# Interface edits in a minibinder against a bacterial toxin

The target is the toxin component of a bacterial toxin-antitoxin system.

Target sequence: MKYYDWNKEKNDLLKIERDISFEQVVIAIESGGLLEIVKHPNSRKYPNQKIYLVNIDNYVYLAPFVEDEEKIFLKTIIPSKKATRKYLFKGGDTK

Starting binder sequence: DLVNRLAVAQEALFRRNYGGELLRRLRAVKTEEEFEEIIDELRAIFRAELRELLAAAGIDPDEITDEAYGEAFSDIRLELYYWWKDN

All structures and binding changes reported here are computational predictions, not experimental observations.

## A12G and G70E

The A12G/G70E variant is predicted to bind more tightly than the starting design and becomes the incumbent, the design that receives subsequent edits. In the binder's third helix, G70 offers target Y46 only a backbone hydrogen bond. Glutamate hydrogen-bonds to that tyrosine and pairs its negative charge with target K45. This plausibly helps, although A12G, at the interface's edge in the first helix, may contribute.

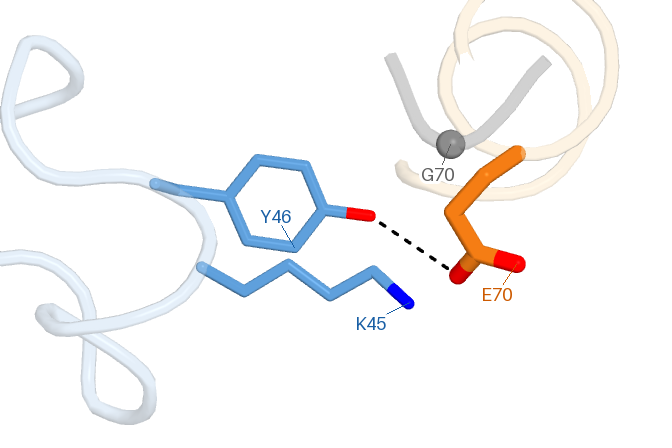
G70E beside target K45 and Y46, with the old residue gray, the new one orange and the target's residues blue. Each close-up shows one of several predicted models, with close polar atoms joined by dashes; only those that persist from model to model count as bonds in the text.

## R15T, L78K and D86E

Together, R15T, L78K and D86E sharply reduce predicted affinity, leaving no reliable model of the complex. In the incumbent, R15 pairs with target E17, L78 rests against target H40, P41, P64 and I78, and D86 hydrogen-bonds to the backbone of target K81 and K82. Lysine probably suits that largely nonpolar patch poorly, and glutamate may overreach the backbone site.

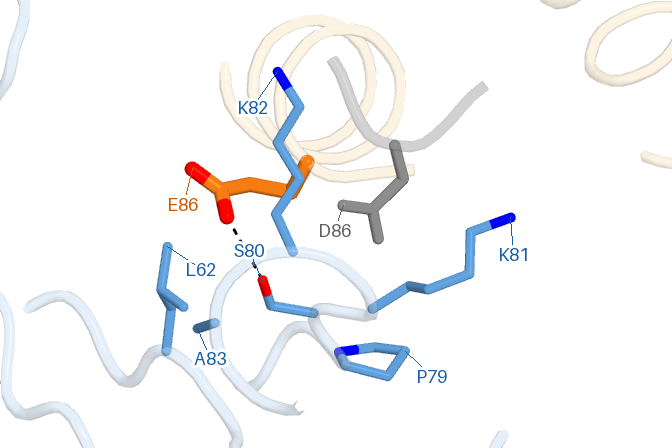
D86E with target L62 and P79 through A83.

## R5V, E70H and E71L

With R5V, E70H and E71L, the binder is predicted to rank far below the incumbent. Its placement is uncertain, but the edits remove the acidic partners of target K45 and K75 and the arginine lying against target E9. Poorer charge complementarity is a reasonable inference.

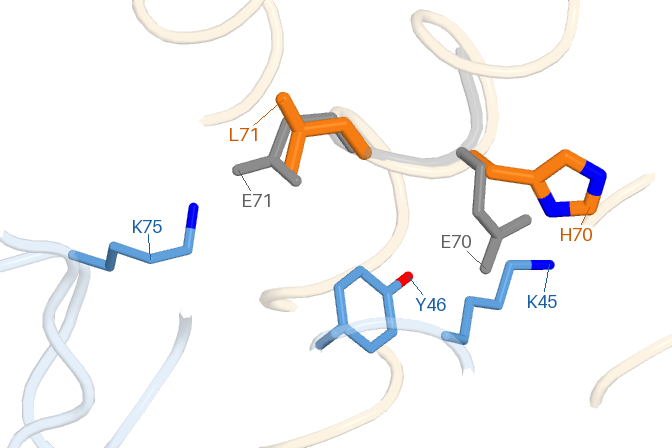
E70H and E71L, overlaid on the incumbent's pose, with target K45, Y46 and K75.

## N4T, E79I and K85R

Carrying N4T, E79I and K85R, the binder is expected to underperform the incumbent by a wide margin. In the third helix, I79 still touches target I78 but cannot reproduce glutamate's salt bridge to target R18 or hydrogen bond to target T76. Those losses seem to outweigh a backbone hydrogen bond gained between binder R85 and target K82. Binder position 4 stays peripheral.

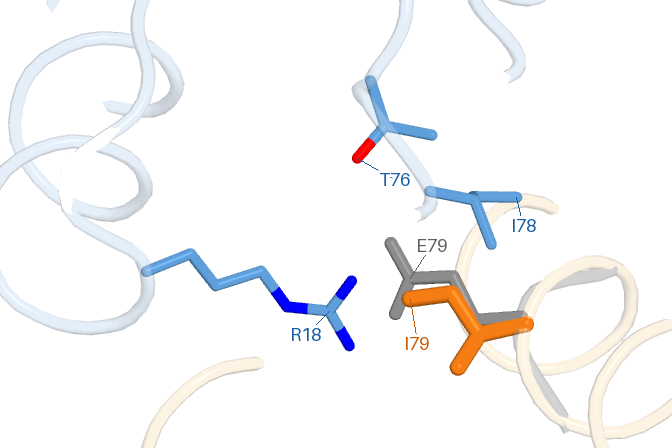
E79I with target R18, T76 and I78.

## V29A and E70G

The predicted effect of V29A and E70G, judged against the incumbent, is a reduction in binding. Binder position 29 lies in a loop without lasting target contact, whereas glycine at 70 gives up the interactions with target K45 and Y46, making it the likelier cause.

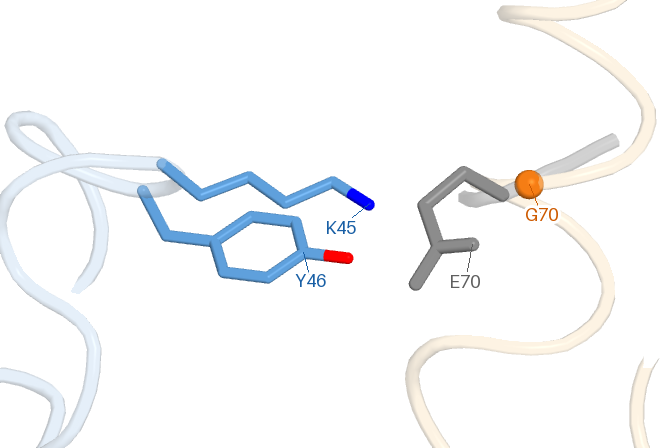
E70G with target K45 and Y46.

## V29A, I76L and Y82L

The V29A/I76L/Y82L variant is predicted to bind about as tightly as the incumbent, which is retained. Of these binder positions, only 82 meets the target. Leucine keeps tyrosine's contacts with target P41, I51 and I78 and trades target L62 for P64, suggesting that the ring is dispensable. Elsewhere, binder E36 replaces E70 as the salt-bridge partner of target K45.

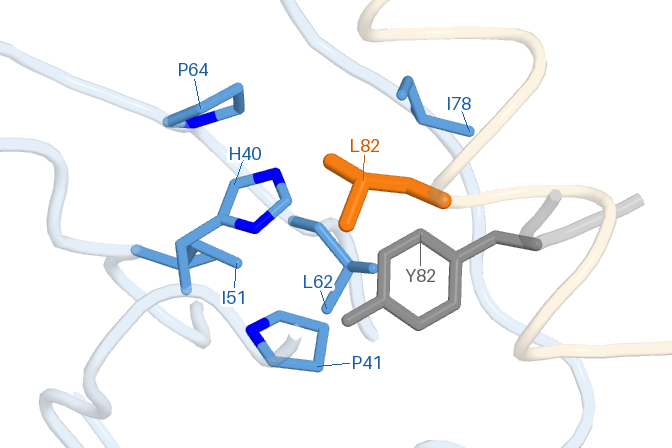
Y82L with target H40, P41, I51, L62, P64 and I78.

## G12V, L53A and E70A

With G12V, L53A and E70A, the binder ranks below the incumbent in predicted binding. Binder V12 gains a nonpolar contact with target L13, and position 53 stays off the interface. Alanine at 70, short and uncharged, loses target K45 and Y46, echoing the glycine variant.

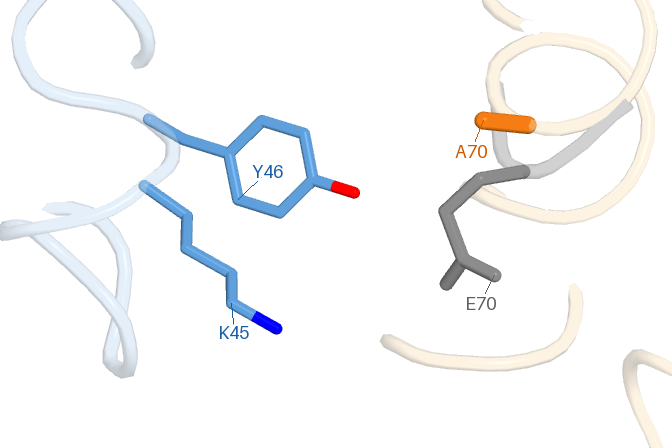
E70A with target K45 and Y46.

## V8L and D75T

A binder that includes V8L and D75T is expected to underperform the incumbent. The larger L8 extends the first helix's contacts to target L13. In the third helix, however, T75 keeps only target T76, forfeiting aspartate's salt bridges to target K10 and K75. The extra packing apparently cannot replace an acid shared between lysines.

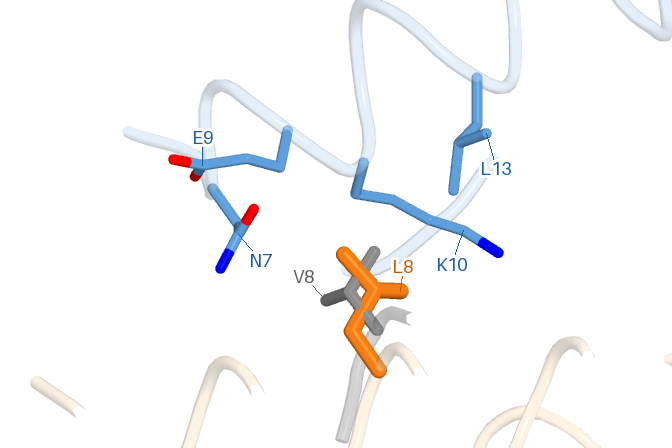
V8L with target N7, E9, K10 and L13.

## R5Y, V8I and E70F

The computed effect of R5Y, V8I and E70F is a large reduction in binding relative to the incumbent. Binder Y5 and I8 largely disengage from target E9 and K10. Binder F70 lies against target K45 and Y46, with a backbone hydrogen bond to the latter, but its side chain is nonpolar. The cost may therefore be spread over both helices.

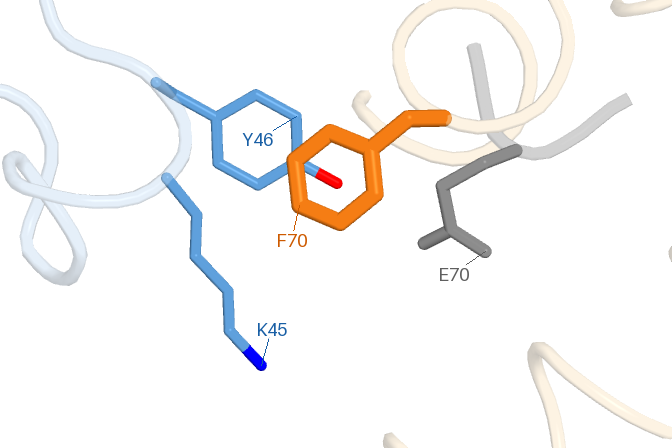
E70F with target K45 and Y46.

## L23R, L42A and Y82V

The L23R/L42A/Y82V variant is predicted to bind more tightly than the incumbent and replaces it. Binder V82 touches target I78 and S80, giving up tyrosine's reach to target P41, I51 and L62, while positions 23 and 42 make no persistent contact. The smaller residue may let the third helix settle differently: binder S74 and R77 now reach target Q49 and N42, respectively, though binder E70 loses its salt bridge. No single edit can be credited.

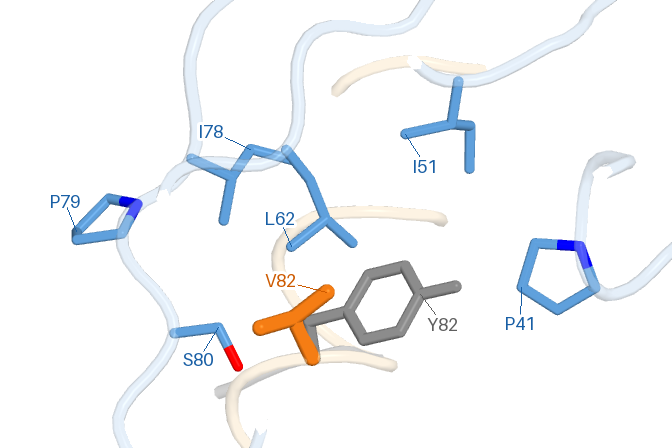
Y82V with target P41, I51, L62 and I78 through S80.

## D1S, R43Q and T65S

In the modelled complex, D1S, R43Q and T65S together enhance affinity over the incumbent, and all are carried forward. In the binder's second helix, R43 holds a positive charge near target K45, and neutral glutamine presumably relieves that repulsion. The two loop edits lie off the interface, but their contribution cannot be separated.

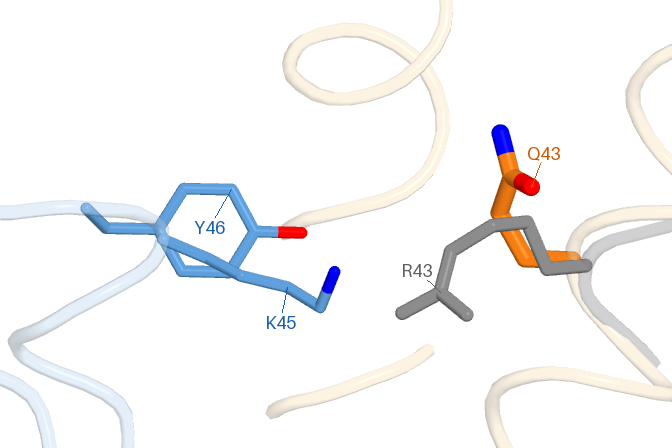
R43Q with target K45 and Y46.

## E71D and F73L

With E71D and F73L, the binder is predicted to rank below the incumbent. Binder D71 preserves the salt bridge to target K75 but loses the hydrogen bond to target Q49, and binder L73 loses phenylalanine's glancing contact with target Y46. These modest differences do not clearly explain the decline.

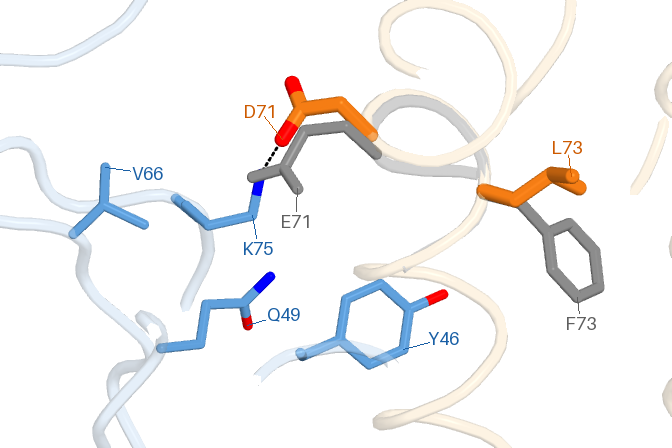
E71D and F73L with target Y46, Q49, V66 and K75.

## L22I, E36G and E63S

Carrying L22I, E36G and E63S, the binder is expected to outbind the incumbent, and it takes its place. None of the new residues holds a target contact, and E36G removes a hydrogen bond from the second helix to target N42. Binder V8 now nestles against target E9, K10 and L13, so the benefit may be indirect.

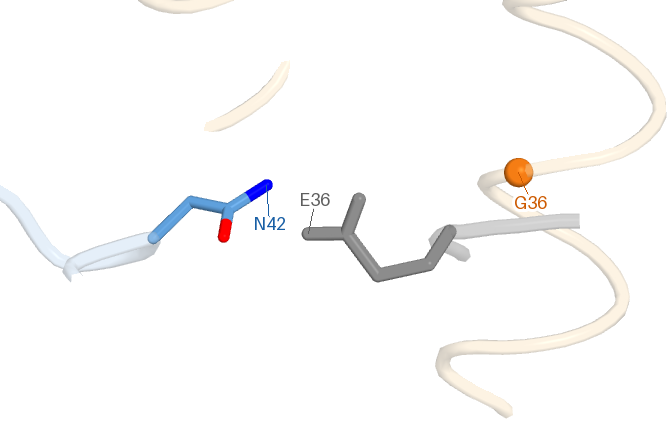
E36G with target N42.

## E11D, D75H and Y81W

The predicted effect of E11D, D75H and Y81W, against the incumbent, is a large loss of binding. Target K10 loses both acidic partners: binder D11 scarcely reaches it, and binder H75 retains only target T76, also abandoning target K75. Binder W81 meets target P41 just as tyrosine does, which points to the broken salt bridges as the probable cause.

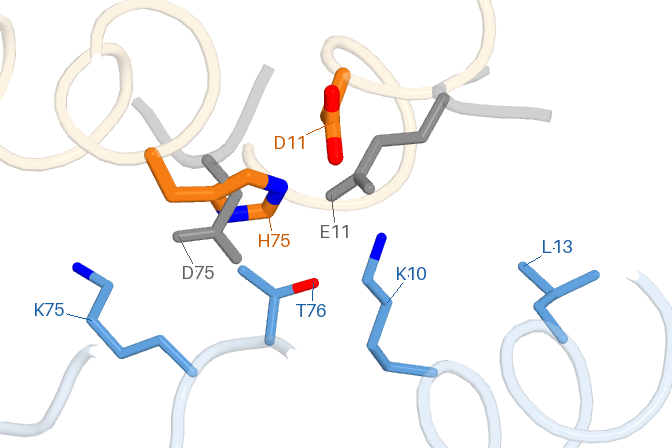
D75H and E11D with target K10, L13, K75 and T76.

## V8M, D75T and D86R

The V8M/D75T/D86R variant is predicted to bind far less tightly than the incumbent and cannot be placed reliably. It enlarges the binder's compact V8 and again removes the acid between target K10 and K75. Arginine at binder position 86 is also an unlikely substitute for an aspartate bonded to the backbone of target K81 and K82, both positively charged residues.

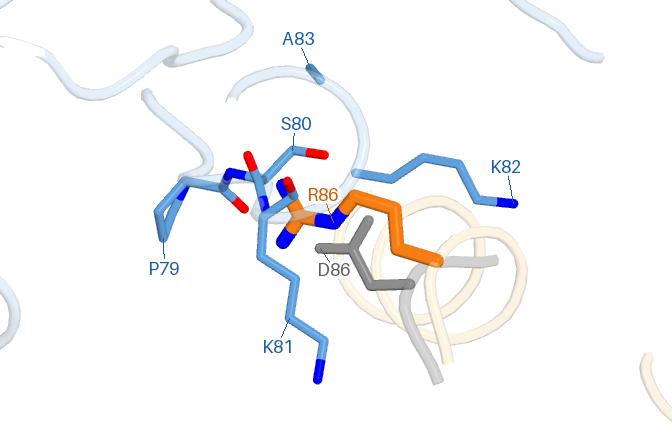
D86R, overlaid on the incumbent's pose, with target P79 through A83.

## R5G, L78Y and V82Y

Together, R5G, L78Y and V82Y greatly reduce computed affinity relative to the incumbent. Binder Y78 loses leucine's contacts with target P41 and I78 and reaches target Q49 and K75 instead. Binder Y82 recovers its earlier contacts, while G5 only grazes target E9. Two bulky rings a helical turn apart may crowd this surface.

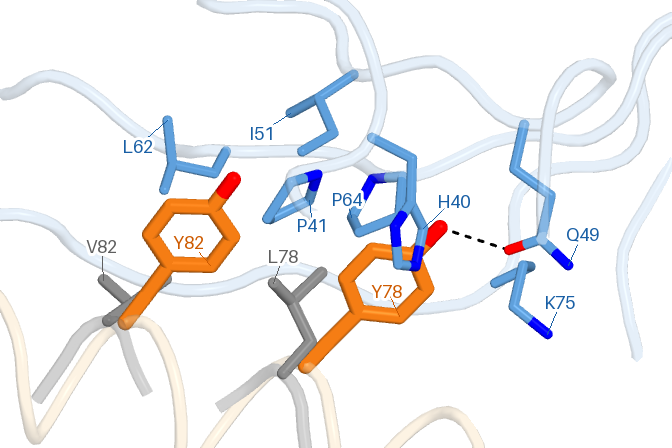
L78Y and V82Y with target H40, P41, Q49, I51, L62, P64 and K75.

## S74R, V82Q and D86E

With S74R, V82Q and D86E, the binder is predicted to rank far below the incumbent. No dependable bound structure emerges, so any explanation rests on the old contacts. A long cation replaces the serine against target Y46, a polar amide replaces the valine against target I78, and the acid bonded to target S80, K81 and K82 grows longer. Each could disturb the fit.

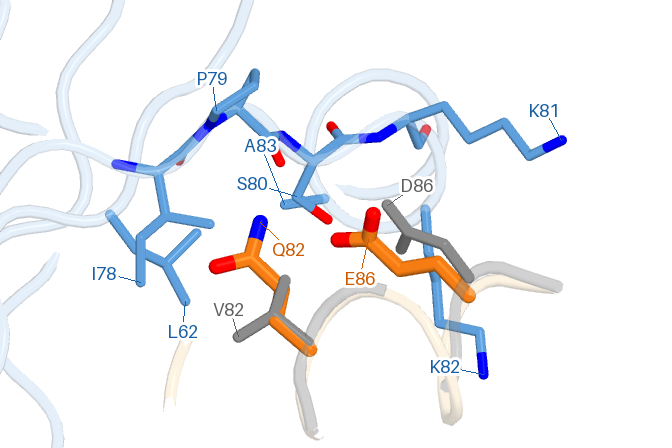
D86E and V82Q, overlaid on the incumbent's pose, with target L62 and I78 through A83.

## N4I, S74R and L78V

A binder that includes N4I, S74R and L78V is expected to fall far short of the incumbent, and its docking is unresolved. Binder N4 only brushes target N7, so the other edits are the stronger suspects. Arginine may crowd target Y46, and valine may be too short to fill leucine's site around target P41, I51 and P64.

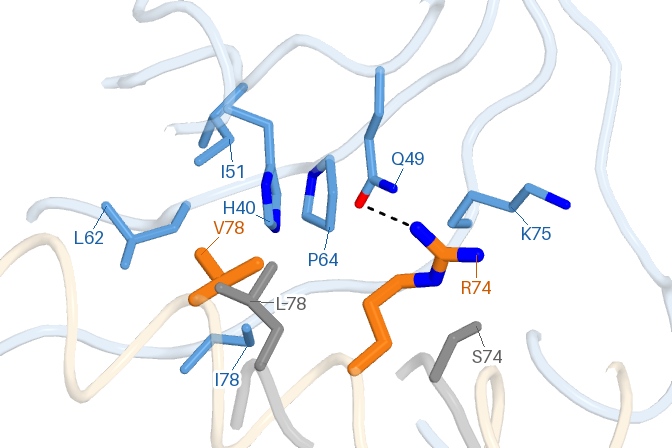
L78V and S74R with target H40, Q49, I51, L62, P64, K75 and I78.

## E11Q, S74D and D86Q

The predicted effect of E11Q, S74D and D86Q is a large reduction in binding from the incumbent, with no trustworthy bound arrangement. The glutamines neutralize the binder acids that engage target K10 and the backbone of target K81 and K82, while S74D introduces charge beside target Y46. Any of these could contribute.

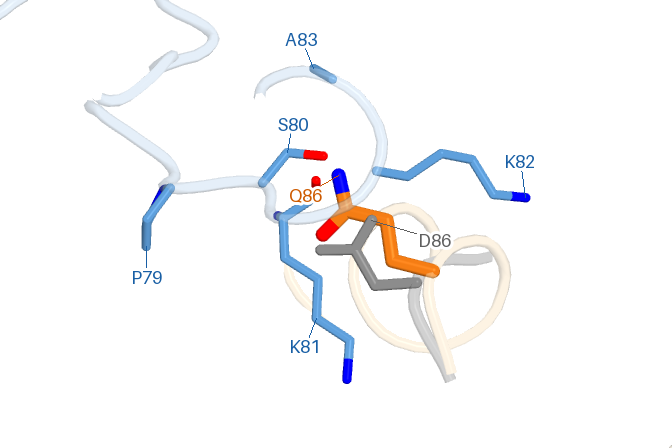
D86Q, overlaid on the incumbent's pose, with target P79 through A83.

## The resulting design

The best design is the incumbent established by L22I, E36G and E63S, which also carries D1S, A12G, L23R, L42A, R43Q, T65S, G70E and Y82V. Its predicted binding is far better than the starting design's, and its interface is modelled with confidence.

Final binder sequence: SLVNRLAVAQEGLFRRNYGGEIRRRLRAVKTEEEFGEIIDEAQAIFRAELRELLAAAGIDPDSISDEAYEEAFSDIRLELYVWWKDN

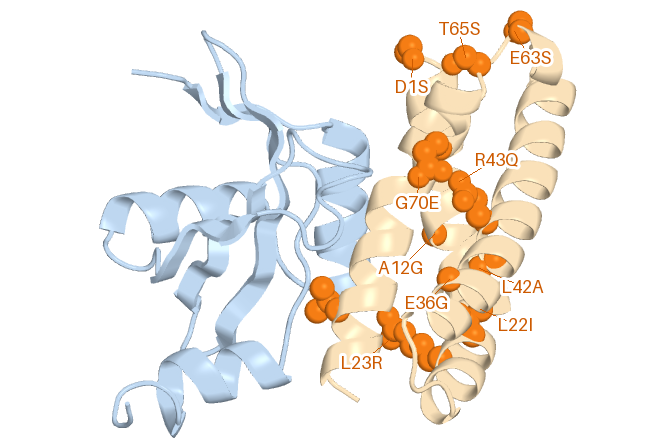
The whole final complex, with the target pale blue, the binder pale orange and side chains that differ from the start as orange spheres.

## What the target wants from a binder

The predictions favor a third helix with a nonpolar center flanked by acids, although grouped edits make each positional preference an inference. Leucine at binder position 78 suits the patch formed by target H40, P41, I51, P64 and I78. Nearby, binder position 82 accommodates valine, leucine or tyrosine, Y81 covers target P41, and a small serine at 74 fits against target Y46.

Around this center, binder E70 engages target K45 and Y46, binder E71 and D75 pair with target K75, and binder E79 pairs with target R18. Binder D86 holds the backbone of target K81 and K82, and every variant replacing it, even with glutamate, fares far worse. The first helix adds a compact V8 against target E9, K10 and L13, and an E11 that shares target K10 with binder D75.

The predictions disfavor neutralizing these acids, changing their length at binder positions 11, 71 or 86, putting charge at 74, and replacing L78 with a charged, aromatic or shorter residue. They also lean toward a neutral side chain over a positive one at binder position 43, near target K45.